# Designing a minibinder for FliK

The target is the flagellar hook-length control protein FliK from Bacillus cereus.

Target sequence: MGGNVTFNTNGPIIGTALTHITGTGNIIINTIGTYVAEFQLVATRENQFSFALNGTPIPGGRFGTGSPHSINQGTVAFTVTAVPSTLTLINNISSAGTITLSNNDGGSLTSVSASISIFQVG

Starting binder: MSAELRRRKFDSEAEAEAEAERLRAEGYYVFISQLPRARGDDRYRWRVVFSDYEGDAQSIYAEVR

This is the structural model for those sequences.
Amino acid sequence: MGGNVTFNTNGPIIGTALTHITGTGNIIINTIGTYVAEFQLVATRENQFSFALNGTPIPGGRFGTGSPHSINQGTVAFTVTAVPSTLTLINNISSAGTITLSNNDGGSLTSVSASISIFQVG
Amino acid sequence: MSAELRRRKFDSEAEAEAEAERLRAEGYYVFISQLPRARGDDRYRWRVVFSDYEGDAQSIYAEVR
Repeated sequence: MGGNVTFNTNGPIIGTALTHITGTGNIIINTIGTYVAEFQLVATRENQFSFALNGTPIPGGRFGTGSPHSINQGTVAFTVTAVPSTLTLINNISSAGTITLSNNDGGSLTSVSASISIFQVG
Repeated sequence: MSAELRRRKFDSEAEAEAEAERLRAEGYYVFISQLPRARGDDRYRWRVVFSDYEGDAQSIYAEVR
């Protein structure tokens, strides 16, 4: 997968500060504040991903794994000072190029290949 | 100051939901998320995130390649 990761399922939501339309990679932040975002993903090759706010990679928000079929995960805190703002998870020039997520590791049923959780903390 | 987020992981949704119910009864704000599986791990991962701060939250998933 090149560019930003897209998410086909909305999980639990608390409040109205965060919105996401299924099938998109855009998480819309509608309330000024301080947030923690975290992701986990599994891909078929080594990879490097970053959170980006309004298209700009968030400092300290780039994470990688050197192994196929392993968890890449990261957590970053950031401040939103203007709304609406858009948060994305982008393929940050992975050495393998385009990254394909894996949805069948460890079992015969389709499994979560990527997840994001976002928490307002101030 | 930002709130401290605490986390516990479980092998099943039912275990995570039971823990979330207990934590909410104790006055915590609780959020459940499902984690991806890596090769060599044949069980789903369920995470309960909790804090004493009432903040907005959202979880989103992909199950596609």

All structures and binding outcomes here are computed predictions, and none has been tested by experiment.

## The binder's fourth strand and its neighbors

What happens when the starting binder takes the swaps I32V, D42S, Q58I and R65Y?

Predicted binding is about the same, so the start remains the parent, the design on which new swaps are made. I58 keeps the backbone hydrogen bond to target I118 and adds packing against target T19 and I118. Binder V32 and S42 make no lasting contact, while Y65 loses the arginine's contact with target T100.

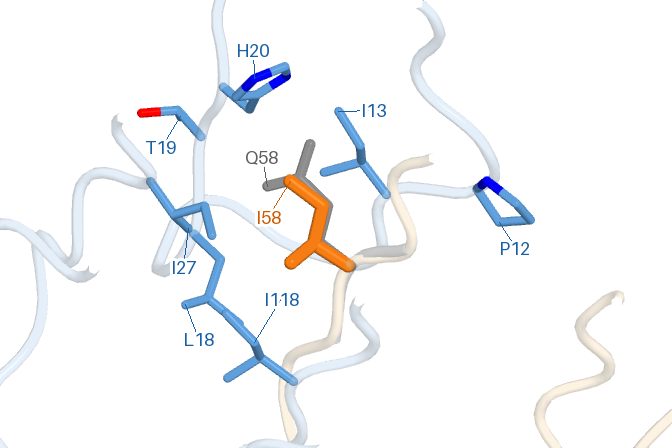
Q58I, with the old side chain gray, the new one orange, and target residues including I13, L18 and I118 blue. The close-ups each come from a single predicted structure, whose polar contacts are dashed; some don't hold up in repeat predictions, and the text doesn't count them.

How does the binder respond to P36H, R39E and Y61M?

It is predicted to bind far more weakly, with no reliable placement on the target. In the parent, P36 nestles against target Q40, L41 and V112, R39 bonds to target H69, and Y61 covers target T9, V112 and S115. Disturbing any of these could be responsible.

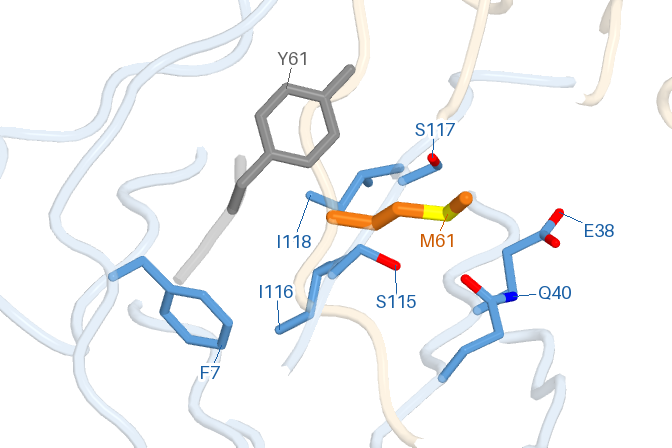
Y61M overlaid on the parent's pose, near target F7, S115 and I116.

What do R7A and I60K do?

This design is expected to be a much weaker binder, and its pose is uncertain. Alanine cannot keep R7's salt bridge to target E38. Lysine brings a charge to a position that rests among target F7, H20, I27 and I116, a mostly hydrophobic pocket likely to resist it.

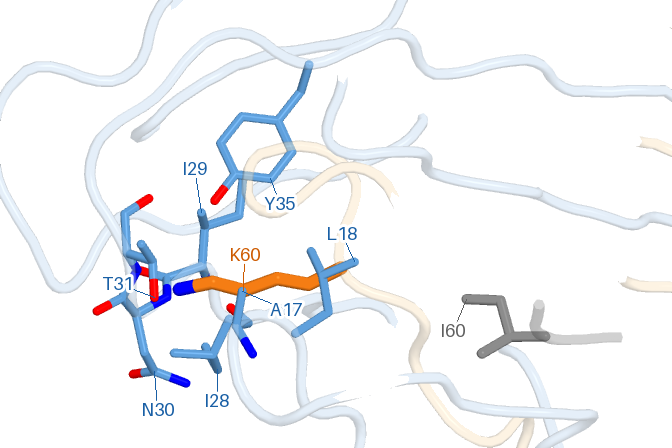
I60K overlaid on the parent's pose, with target A17, L18 and I28.

What comes of pairing F31L with S59T?

The pair is predicted to boost binding and joins the parent. L31 touches target P12, I14 and F119, as phenylalanine did. T59 keeps the backbone bonds to target G11 and P12 and adds a hydrogen bond to target S117. Threonine's preference for strands may also help, though neither swap is tested alone.

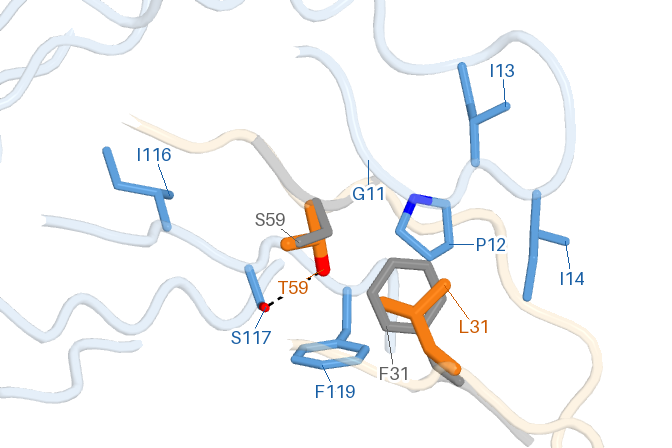
F31L and S59T beside target P12, I14, S117 and F119.

How do R7Q, T59Y, I60L and V64Y fare together?

They underperform badly in silico. Q7 gives up the salt bridge to target E38, and bulky Y59 loses the hydrogen bond to target S117. L60 fills the same pocket as isoleucine, and Y64 gains bonds to target T6 and F7, so the losses at binder positions 7 and 59 are the likelier causes.

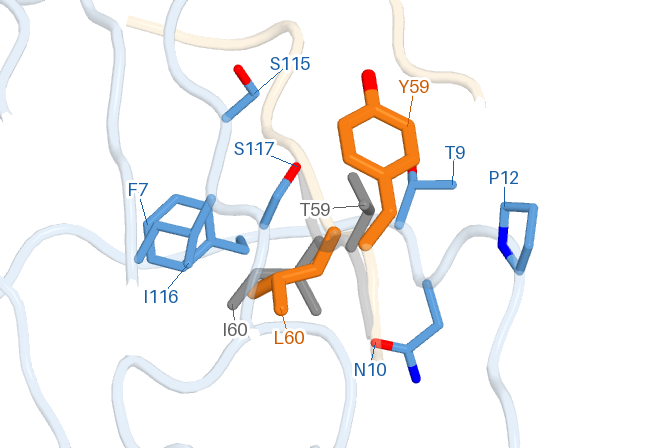
I60L and T59Y among target F7, P12, S115 and I116.

What about Q58R with Y61A?

Binding is predicted to be far worse, and no dependable pose emerges. Alanine removes the ring lying over target T9, G11, V112 and S115, while arginine puts a charge where the parent's Q58 meets hydrophobic target I13 and L18. Either could hurt.

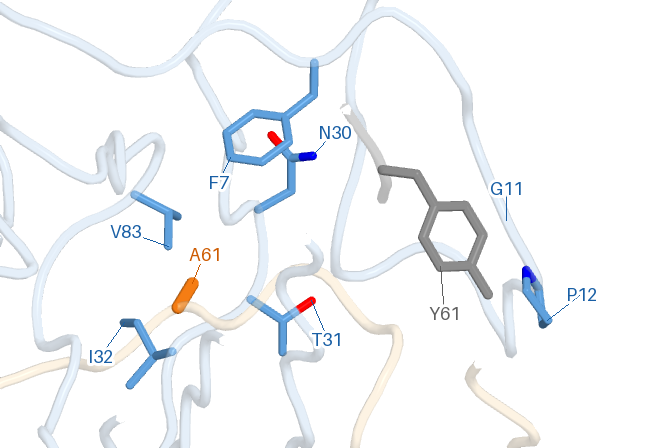
Y61A overlaid on the parent's pose, with target F7, G11 and P12.

Where do G55L, A57K and Y61L lead?

They are predicted to diminish binding sharply, leaving the binder's placement unclear. The parent's G55 only grazes the target, but A57 sits against target I14 and F119, unpromising neighbors for lysine. Leucine at binder position 61 is hydrophobic but may be a poor substitute for a flat ring.

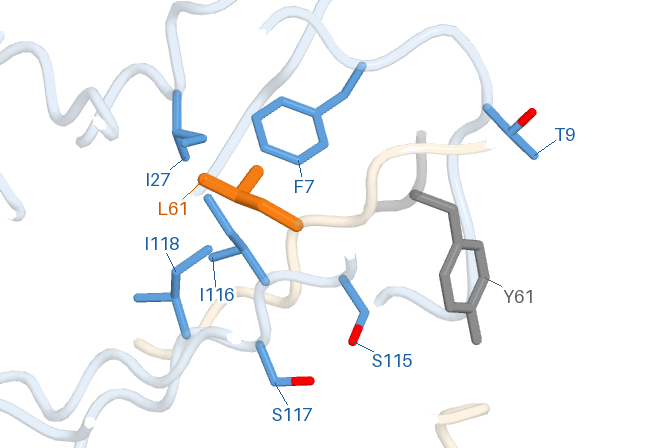
Y61L overlaid on the parent's pose, near target F7, T9 and S115.

## Around target F119 and V121

What is the effect of A3E, L5T and Y61M?

A much weaker binder is expected, again without a trustworthy pose. The parent's A3 meets target V121, and L5 covers target V36, F119 and V121, a greasy patch that polar residues may suit less. Every design replacing Y61 has lost its pose, which implicates the tyrosine, although other swaps always accompany it.

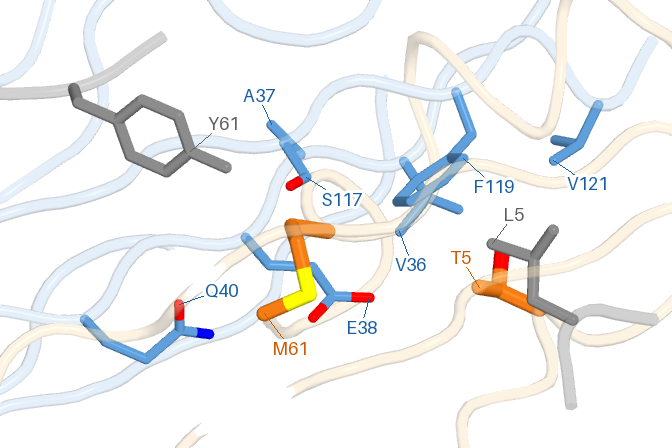
Y61M and L5T overlaid on the parent's pose, with target V36, F119 and V121.

Do S2F, D42H and A57M change anything?

Predicted binding holds level, and the parent stays. F2 spreads over target T34, V121 and G122, H42 makes no stable contact, and M57 keeps alanine's contacts with target I14 and F119. Binder position 57 apparently has room for a longer nonpolar side chain.

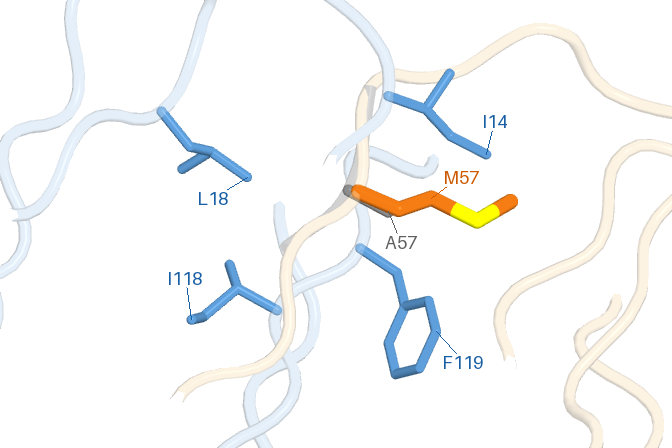
A57M beside target I14, L18 and F119.

What if the binder carries A3M and L5F?

It is predicted to bind much worse. M3 still touches target V121 but loses the backbone bond to it, and F5 keeps target V36 and F119 while letting go of V121. The larger side chains may push this binder loop out of position.

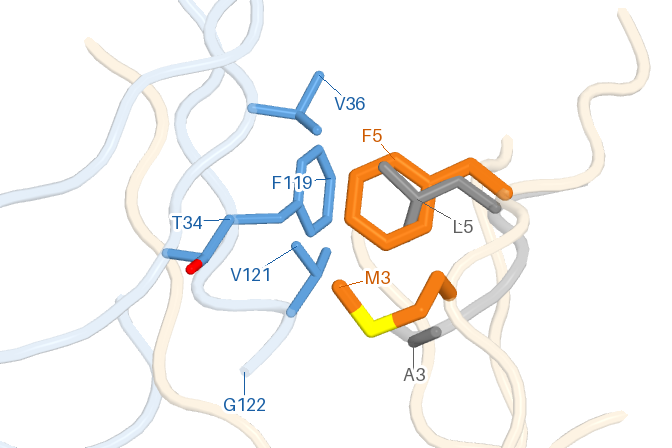
L5F and A3M near target V36, F119 and V121.

How do L35F and Y53I compare with the parent?

The design underperforms in silico. F35 meets target Q40 as leucine did, but I53 loses the tyrosine's contacts with target V121 and G122. Binder A3's backbone bond to target V121 also disappears, pointing toward Y53I as the cause.

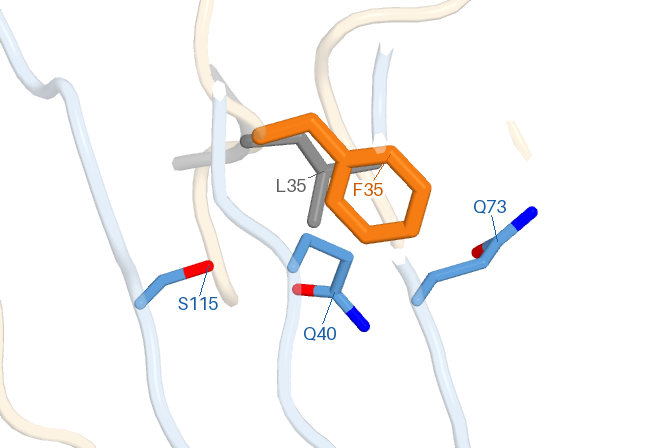
L35F beside target Q40, Q73 and S115.

## The target's A17 loop and I116 pocket

What follows from D56S and I60L?

This design is predicted to bind more tightly and becomes the parent. S56 preserves aspartate's hydrogen bonds to the backbone of target T16 and A17, perhaps more cheaply because no charge must shed water. L60 retains the pocket contacts and also reaches target N10. Either swap could supply the gain.

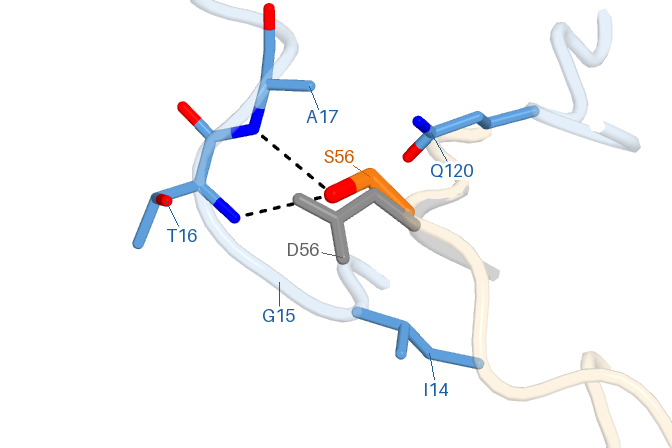
D56S next to target G15, T16, A17 and Q120.

What results from R47Q, Y53H, S56D and T59S?

Together they are predicted to diminish binding greatly. Q47 trades a salt bridge with target E38 for a hydrogen bond, and both Q47 and S59 lose bonds to target S117. H53 touches target V121 but no longer Q120 or G122, and D56 restores a charge. The damage may be cumulative.

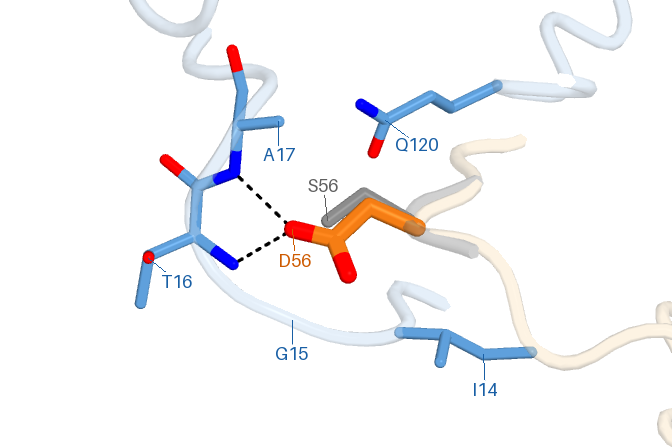
S56D beside target I14, T16 and A17.

How does a design with P36W and L60A behave?

It is expected to be a far weaker binder. Proline fits against target Q40, L41, V42, V112 and S113, of which tryptophan keeps only V112. A60 holds its backbone bond to target I116 but packs against just target F7, probably leaving the pocket underfilled.

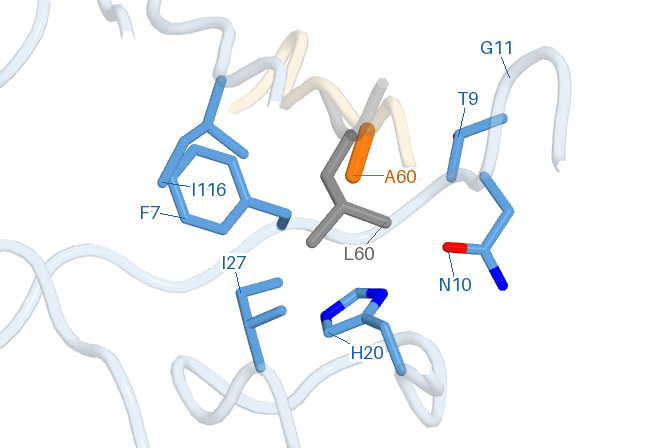
L60A among target F7, H20, I27 and I116.

And R39S, L60I and R65Q?

Weaker binding is predicted. S39 only brushes target H69, where arginine rested, and I60 loses leucine's contact with target N10. Binder position 65 is marginal either way. The result fits a preference for leucine's shape in the pocket, though R39S could also explain it.

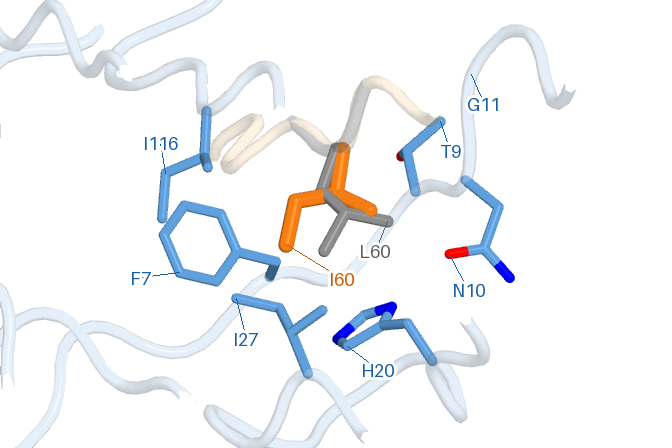
L60I with target F7, N10, I27 and I116.

## The target strand from S111 to F119

What do E21A, L31F, T59S and E63R bring?

The design is predicted to bind worse. A21 has no lasting target contact, F31 keeps leucine's partners, and S59 still bonds to target S117 here. However, S59 stops packing against target P12, and R63 loses target S111. These modest changes single out no cause.

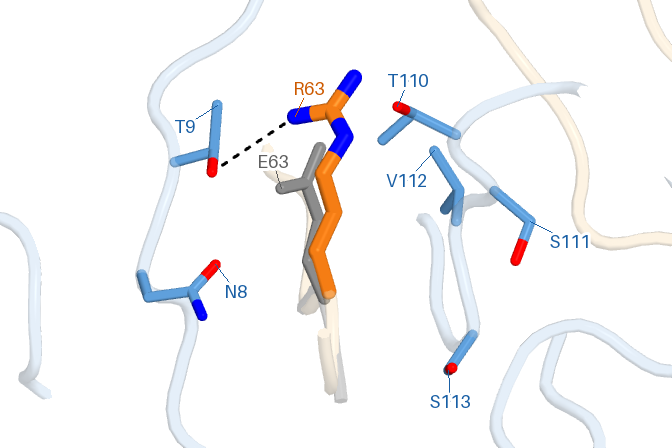
E63R near target N8, S111 and V112.

How do S33I, L35F and V49L play out?

They outperform the parent in silico and are carried forward. Where serine made only glancing contact, I33 lies along target S115, I116 and S117. F35 reaches beyond target Q40 to I71 and Q73, and L49 stays on target F119. Fuller packing plausibly helps, but L35F also appeared in a design predicted to be weaker, so its own contribution is unclear.

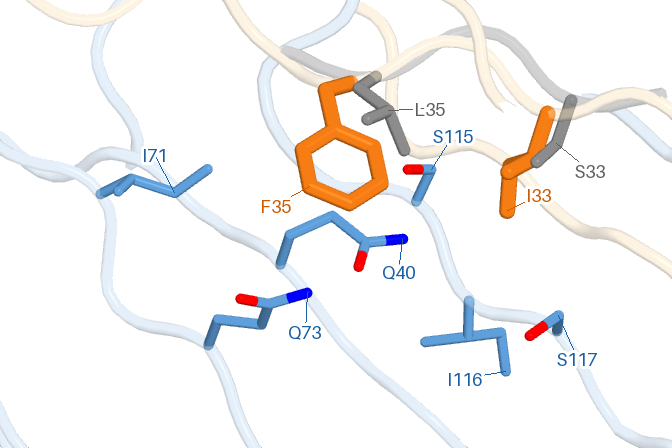
L35F and S33I against target Q40, I71, Q73, S115 and S117.

What happens with Q34L, D42R, S51T and Q58V?

The result is expected to be a stronger binder, and the swaps are kept. L34 adds packing against target V112, T51 against target F119, and V58 against target I118, while R42 makes no persistent contact. Added nonpolar contact is a reasonable explanation, though the similar Q58I came in a design with no net change.

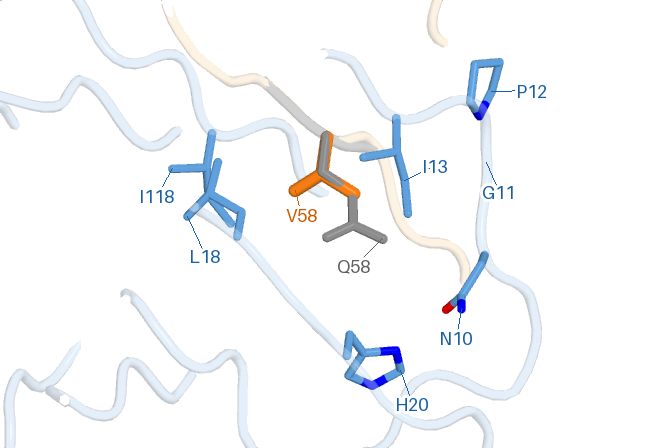
Q58V beside target I13, L18 and I118.

## The whole interface

That design is the best overall and is predicted to bind far more tightly than the start. It carries F31L, S33I, Q34L, L35F, D42R, V49L, S51T, D56S, Q58V, S59T and I60L.

Final binder: MSAELRRRKFDSEAEAEAEAERLRAEGYYVLIILFPRARGDRRYRWRVLFTDYEGSAVTLYAEVR

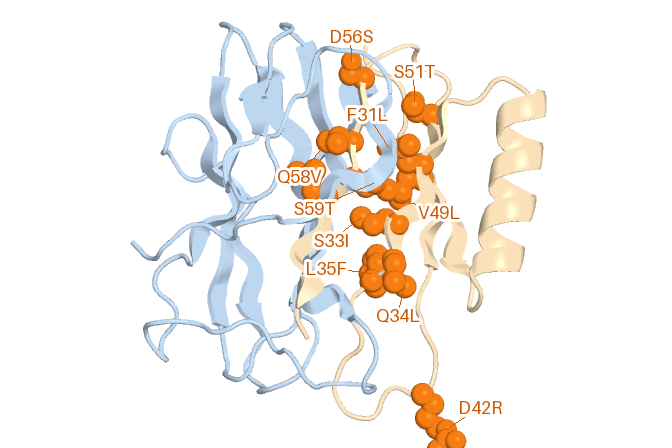
The final complex, with the target pale blue, the binder pale orange, and side chains that differ from the start as orange spheres.

The predictions favor a binder strand, positions 56 to 64, whose backbone pairs with the target's N8–I14 stretch on one side and its S111–Q120 stretch on the other. Along that binder strand, they favor a small neutral hydrogen-bonding residue at 56, nonpolar residues at 57 and 58, threonine at 59, leucine filling the pocket at 60, and tyrosine at 61.

Elsewhere on the binder, they favor hydrophobic side chains at 5, 31, 33, 34 and 49, proline at 36, tyrosine at 53, and keeping the arginines at 7, 39 and 47. They argue against a charged or tiny residue at 60, replacing Y61, adding bulk at 3, 5, 36 or 59, and giving up salt bridges to target E38. Because every design combines swaps, these preferences for individual positions remain inferences.